Designing a nanobody against the acyl carrier protein AcpK

The target is AcpK, a polyketide biosynthesis acyl carrier protein from Gammaproteobacteria: MNKDDILELIIKHAREVLPSLDDRALAGTDSLRDLGANSMDRSEIVMMTLETLDIDMPLAETIKASNMGELAALLADRKAGTPA

The starting nanobody is: DVQLVESGGGLVQPGGSLRLSCAASGFTASKSLMGWFRQAPGKEREFIGAIRWRNGETYYADSEQGRFTISRDNSKNTLYLQMNSLRPEDTAVYYCAKLKFLSSSVNIEDYVDYWGQGTLVTVSS

Here is the predicted structure of the unmutated complex.
């Protein structure tokens, strides 16, 4: 999966956890915190994405991504370097 | 095929302890969010808590008062609920479940993928 596919996945999980986002356009430049997600909901969205991608990494390593696009790029790089 | 089988229910005196087990099959444990619910007679089923299998992090309902502990054993693909200081109001059928996700914004019960059959816990003197 490339970065764009991963971004779509992050957005999909964000809308599942936060249904209020259904009527809002979302882009890679959006941050989950600025969209109103509390820390539990943000952690869940990231964990759902890691689980879907079968990526084994600590949640703490994802905090350096400042928006969903940066998170998608980080996970794309991690997925490319990790056996399935 | 996911199958969830609860065990360990029974009669216990107030103040006692009981450990429930949930044997899971047909899924990869490292990808799962697993939880416990209970349904007391005449009441709606209520969420107790959940554990994220990959890292062992637990989440408990706000009404939980620290008497219950959720854990898992990767080697046995088994989920546990340790219940201490039991009270008569803890009498219920206890269910394990595989959850889709957690959210502060949704009714978690509506996002259960699979339910176990339940195990009865009766707390009575």
């Amino acid at each position: 999966m490339n970065k764009d596919d991963i971004l779509e996945l992050i957005i999909k999980h964000a809308r599942e956890v936060l249904p209020s986002l259904d009527d809002r356009a979302l882009a890679g430049t959006d941050s989950l915190r600025d969209l109103g997600a509390n820390s539990m909901d943000r952690s869940e969205i990231v964990m759902m994405t890691l689980e879907t991608l079968d990526i084994d990494m600590p949640l703490a390593e994802t905090i350096k991504a400042s928006n969903m696009g940066e998170l998608a790029a980080l996970l794309a790089d991690r997925k490319a370097g990790t056996p399935a | 095929d996911v199958q969830l089988v609860e065990s360990g229910g029974g009669l216990v005196q107030p103040g006692g302890s009981l450990r429930l087990s949930c044997a899971a099959s047909g899924f990869t444990a490292s990808k799962s969010l697993m939880g416990w619910f209970r349904q007391a007679p005449g009441k709606e089923r209520e969420f107790i808590g959940a554990i994220r299998w990959r890292n062992g992090e637990t989440y408990y309902a706000d009404s939980e008062q620290g008497r219950f502990t959720i854990s898992r054993d990767n080697s046995k693909n088994t989920l546990y609920l340790q219940m201490n200081s039991l009270r008569p109001e803890d009498t219920a059928v206890y269910y394990c479940a595989k959850l889709k996700f957690l959210s502060s914004s949704v009714n978690i019960e509506d996002y259960v993928d699979y339910w176990g059959q339940g195990t009865l816990v009766t707390v009575s003197s």

Residues are numbered sequentially along each chain, without an antibody numbering scheme. Every structure and binding outcome here comes from computation rather than experiment.

The site on AcpK is mostly helical, mixing acidic residues (Glu16, Asp41, Glu44, Glu51) with hydrophobic ones (Val17, Pro19, Met40, Met47, Met48). The nanobody's CDR2 loop reaches the area around Met47 with Arg52 and Arg54, while CDR3 contributes Phe101, Leu102, Ser103, Ser104 and Val106. All swaps are in the nanobody, and each variant is built on and compared with the template, the best design so far.

What does S103D do in CDR3?

Result: Predicted affinity decreases sharply. The binder's Ser103 rests against the target's Val17 and hydrogen bonds to its backbone, whereas the aspartate variant has no reliable pose. A larger, negative side chain probably fits poorly this close to an acidic surface.

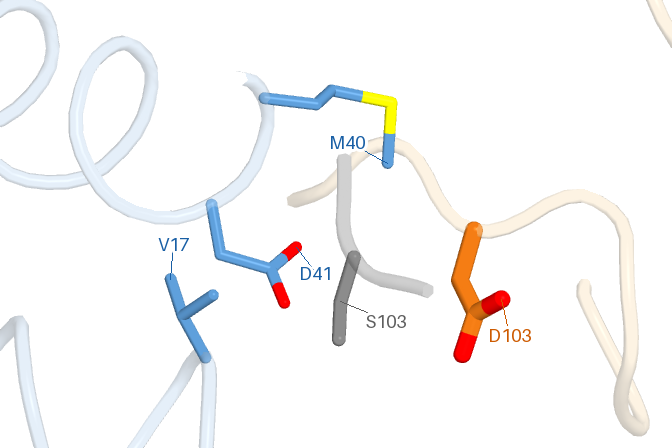
S103D is laid onto the template's pose, with the old side chain gray, the new one orange and target Val17, Met40 and Asp41 blue. The close-ups each come from a single predicted structure, whose polar contacts are dashed; the discussion ignores those that don't recur across predictions.

How does Y59W+L102Y fare?

Result: It underperforms in silico. In the template, Tyr59 of CDR2 has no steady partner, while Leu102 lies against the target's Glu44 and bonds to it through the backbone. The variant cannot be placed with confidence, so contacts do not reveal which swap is responsible.

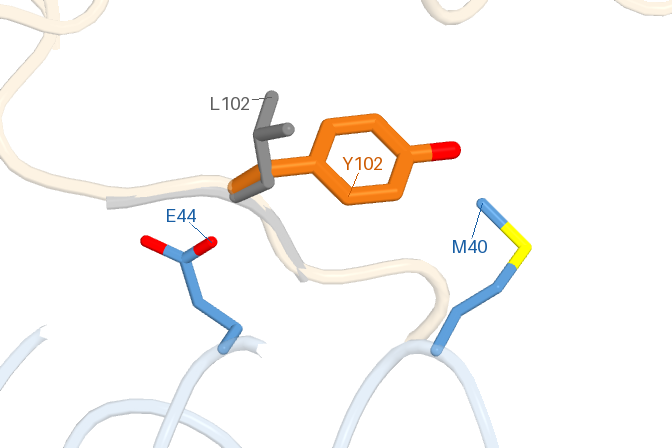
L102Y is shown beside target Met40 and Glu44.

What follows from R52K, which exchanges one positive side chain for another?

Result: Computed binding goes down steeply. The binder's Arg52 forms a salt bridge with the target's Glu44 and leans on Met47. With lysine, no convincing pose emerges, suggesting that arginine's reach and broad hydrogen-bonding head matter beyond charge alone.

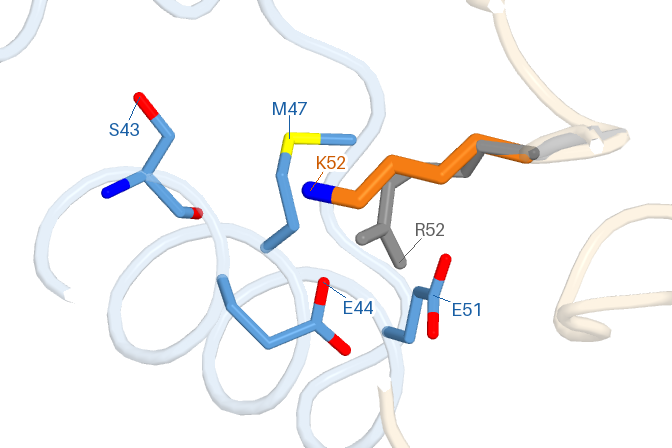
R52K is laid onto the template's pose, with target Ser43, Glu44, Met47 and Glu51.

What happens with L33D+R52S+F101R+S103R?

Result: The set is predicted to be damaging. Leu33 in CDR1 only grazes the target, but the other swaps remove the binder's Arg52 salt bridge, Ser103, and the Phe101 ring that sits against target Glu16, Val17, Glu44 and Met48. The new pose is uncertain, and no single swap can be blamed.

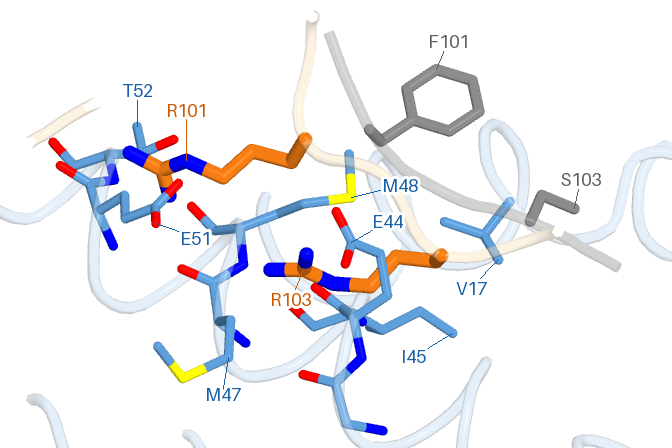
F101R+S103R is laid onto the template's pose, near target Val17, Glu44, Met47 and Met48.

How does K31I+S32G+R54T+S103Y compare?

Result: Predicted affinity decreases. Lys31 and Ser32 in CDR1 have little or no contact to lose, but the binder's Arg54 touches target Met47, bonds to the Ile55 backbone and pairs with Asp56. A bulky tyrosine may also crowd the place of Ser103, although without a dependable pose this remains a guess.

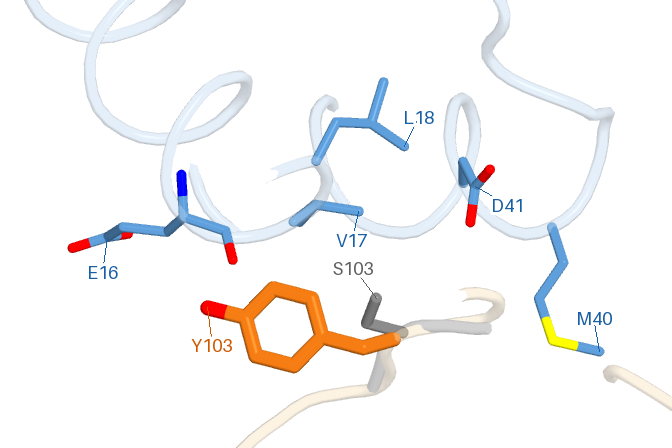
S103Y appears with target Glu16, Val17, Leu18, Met40 and Asp41.

What comes of the neighboring swaps L102Q+S103F?

Result: The pair underperforms badly in silico. Glutamine puts a polar group where the binder's Leu102 lies against target Glu44, and phenylalanine replaces the small hydroxyl side chain beside target Val17. Either could disturb CDR3, and there is no trustworthy pose to decide between them.

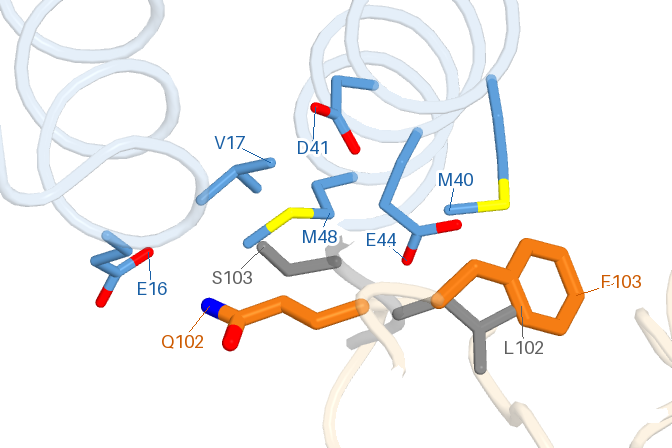
L102Q+S103F is laid onto the template's pose, with target Val17, Met40, Asp41 and Glu44.

What is the effect of E57F+K100R+F101P+V106G?

Result: Computed binding goes down. The binder's Glu57 and Lys100 have no stable contacts, but the set also removes its Phe101 ring and the Val106 side chain that meets target Pro19. Proline and glycine could reshape CDR3 too. The variant's placement is unresolved, and these causes cannot be separated.

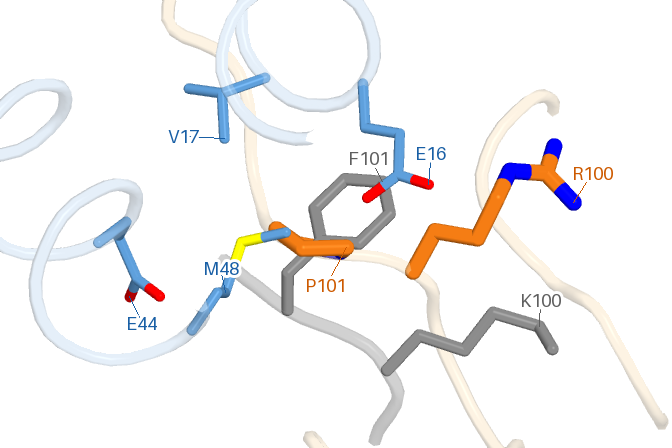
K100R+F101P is shown with target Glu16, Val17, Glu44 and Met48.

What does N55M+Y59W do in CDR2?

Result: The pair is predicted to be tolerated, with essentially no change, and the template stays. Binder position 55 finds no lasting partner as either residue. The new Trp59 reaches target Met40, but the binder's Arg54 loses its contact with target Met47, so gain and loss may cancel.

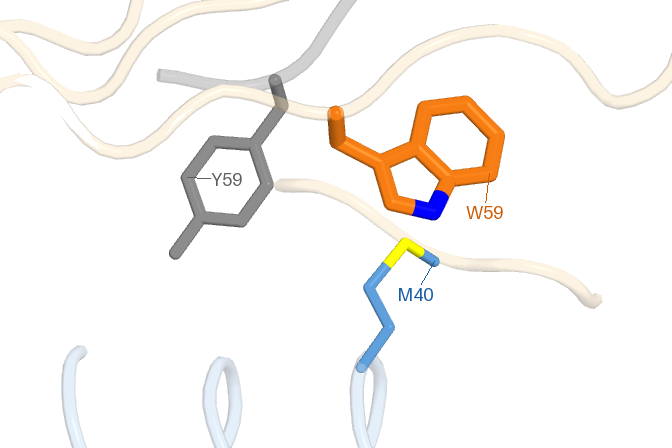
Y59W is shown beside target Met40.

How does R54T+E57F fare?

Result: Predicted affinity increases, and this variant becomes the template. Threonine gives up the contacts of binder Arg54 with target Met47, Ile55 and Asp56, while the new Phe57 settles against Met47. Replacing an unpaired glutamate with a hydrophobic ring plausibly suits a methionine on an acidic surface. Neither swap is tested alone, but both appear in earlier losing sets, so a set's failure does not condemn each member.

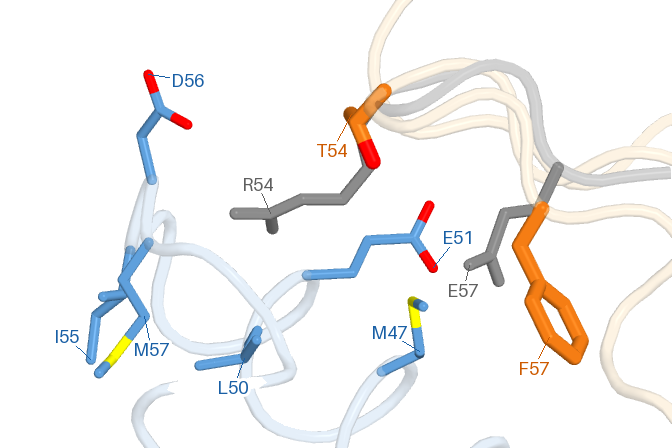
R54T+E57F appears with target Met47, Leu50, Glu51, Ile55 and Asp56.

What follows from S105R in CDR3?

Result: The swap is predicted to be damaging. The binder's Ser105 only brushes target Val17, Leu18, Pro19 and Asp41, whereas arginine lies against Leu18 and hydrogen bonds to the Gly36 backbone. These added contacts do not explain the decline, which might reflect the cost of confining a long, charged side chain.

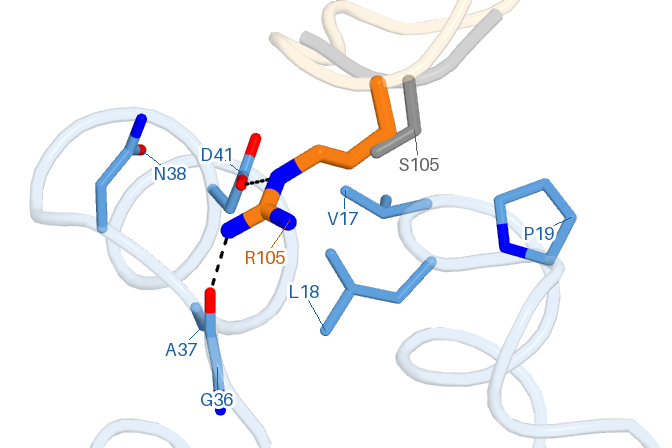
S105R is shown with target Val17, Leu18, Pro19, Gly36 and Asp41.

What does Y59W do on its own?

Result: Computed binding goes up, and Trp59 joins the template. The binder's Tyr59 by now touches target Met40, and the larger tryptophan spans both Met40 and Met47. Covering the second methionine probably helps in this setting, since the earlier variant with unchanged predicted binding reaches only Met40 from this position.

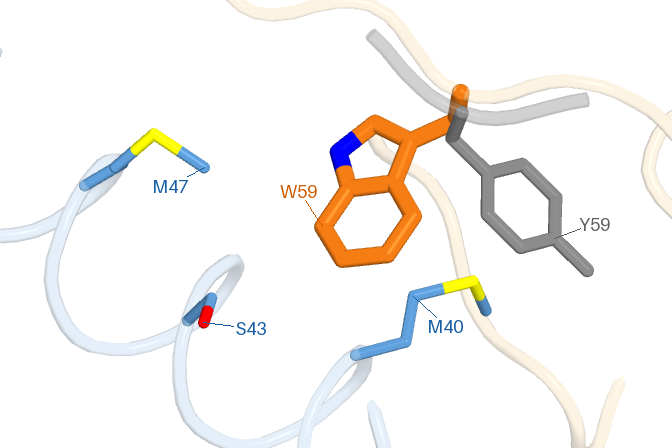
Y59W appears with target Met40, Ser43 and Met47.

What happens with A29L+N55M+K100R+L102Y?

Result: It outperforms the template in silico, and all four swaps carry forward. The binder's Leu29 and Arg100, like the residues they replace, make no persistent contact. Its Met55 rests on target Met47, which asparagine only skims, and its Tyr102 keeps leucine's packing and backbone hydrogen bond with target Glu44.

The surrounding interface also shifts. Binder Phe57 gains target Ser43, and binder Trp59 meets target Glu44 and bonds to the Met40 backbone. Meanwhile, contacts that the previous template makes from Lys31 and Thr54 to target Glu51, and from Phe101 to target Glu44, disappear. A better seating of CDR2 may underlie the gain, but no single swap can take the credit.

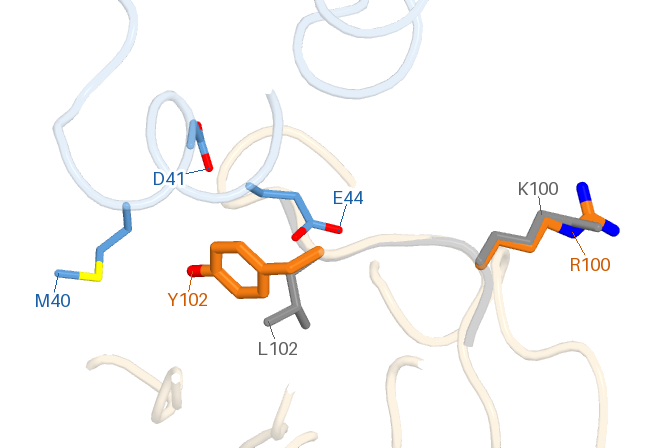
K100R+L102Y is shown with target Met40, Asp41 and Glu44.

How does F101R compare?

Result: Predicted affinity decreases. The binder's Phe101 touches target Glu16, Val17 and Met48, and arginine keeps Glu16 and Met48 but loses Val17. No salt bridge forms despite the nearby acids. This spot seems to prefer a hydrophobic ring, consistent with the earlier losing sets that place arginine or proline here.

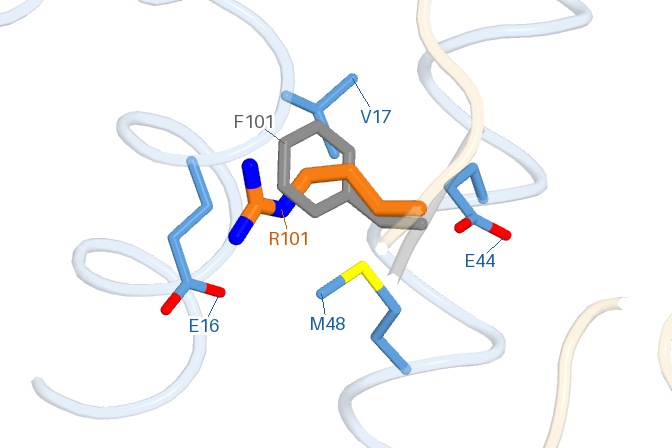
F101R appears with target Glu16, Val17, Glu44 and Met48.

What is the effect of Y102K?

Result: The swap is predicted to be severely damaging. The binder's Tyr102 lies along target Glu44 and bonds to it through the backbone. Lysine could in principle pair with that glutamate, yet the variant has no credible placement. A broad, uncharged packing surface may matter more here than complementary charge.

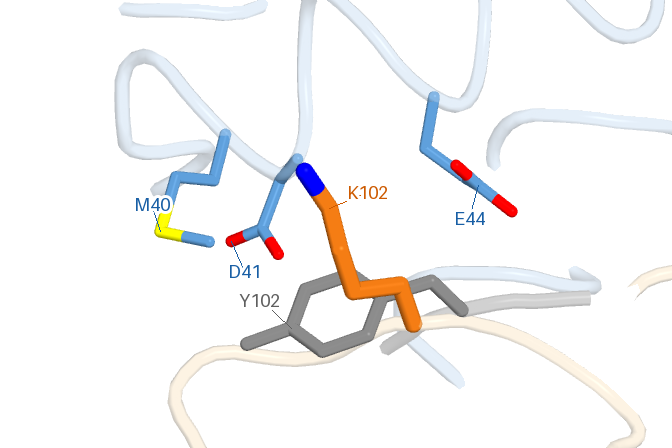
Y102K is shown with target Met40, Asp41 and Glu44.

What comes of Y102H?

Result: Computed binding goes down sharply. Histidine keeps the backbone hydrogen bond to target Glu44 but loses the packing against it. In CDR2, Phe57 also loses target Ser43 and Leu59, and Trp59 loses its bond to target Met40, although binder Phe101 regains Glu44. The smaller, more polar ring may change how both loops sit.

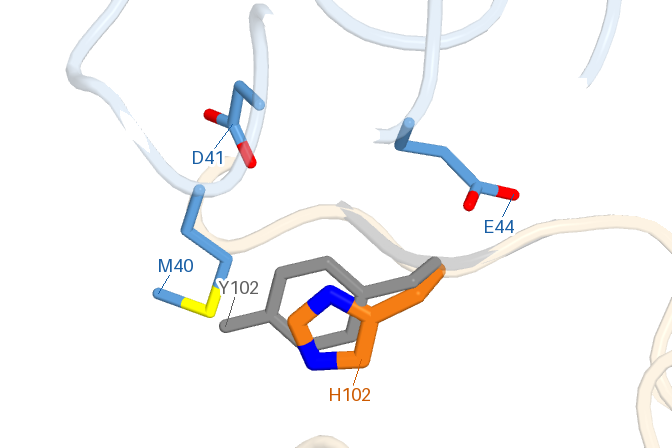
Y102H is shown with target Met40, Asp41 and Glu44.

What does W59Y, a return to the starting residue, do?

Result: The swap is predicted to be advantageous, and it is kept. Tyrosine covers target Met40, Glu44 and Met47 as tryptophan does, but hydrogen bonds to Glu44 instead of the Met40 backbone. The preference at binder position 59 has reversed. Tyrosine now reaches both methionines, which probably removes tryptophan's earlier edge, and its hydroxyl suits a carboxylate partner.

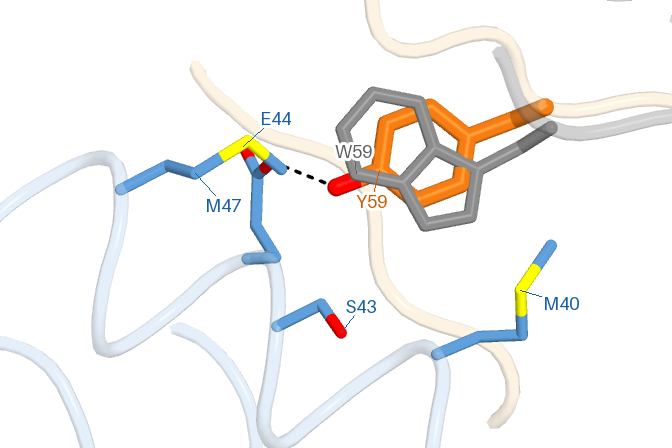
W59Y appears with target Met40, Ser43, Glu44 and Met47.

The best design overall carries A29L+R54T+N55M+E57F+K100R+L102Y. It far outperforms the starting nanobody in silico, and its interface is predicted with confidence. Its sequence is: DVQLVESGGGLVQPGGSLRLSCAASGFTLSKSLMGWFRQAPGKEREFIGAIRWTMGFTYYADSEQGRFTISRDNSKNTLYLQMNSLRPEDTAVYYCAKLRFYSSSVNIEDYVDYWGQGTLVTVSS

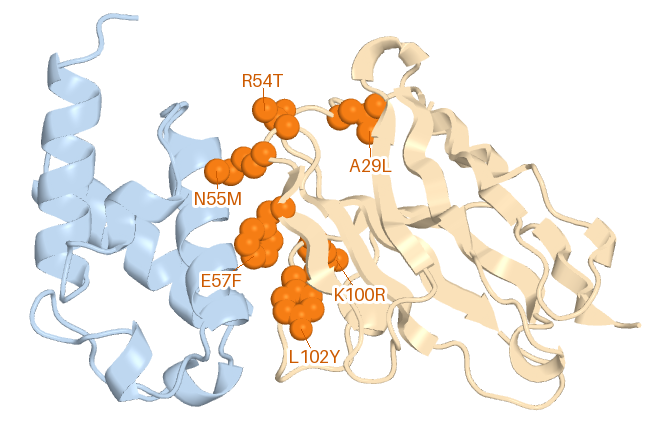
The whole final complex is shown with the target pale blue, the binder pale orange and the side chains that differ from the start as orange spheres.

Against AcpK, the predictions favor a CDR2 that combines a charged anchor with hydrophobic cover. Keep arginine at binder position 52, where it forms salt bridges with target Glu44 and Glu51. Let binder Met55, Phe57 and Tyr59 surround target Met47, with the two rings extending over Met40. Whether tyrosine or tryptophan serves better at position 59 depends on the other swaps, so it is worth retesting as the design changes.

In CDR3, the predictions favor Phe101 against target Val17 and Met48, and a bulky, uncharged residue at 102 against target Glu44. That residue is leucine at first and tyrosine in the final setting, although tyrosine belongs to a losing pair early on. Small hydroxyl side chains complete the fit, with binder Ser103 bonding to the target's Val17 backbone and the never-varied Ser104 to target Asn38 and Asp41, while binder Val106 meets target Pro19. The models argue against lysine at 52, lysine or histidine at 102, aspartate and probably bulky residues at 103, and arginine at 101 or 105. Although the site is acidic, adding positive charge does not by itself raise predicted affinity.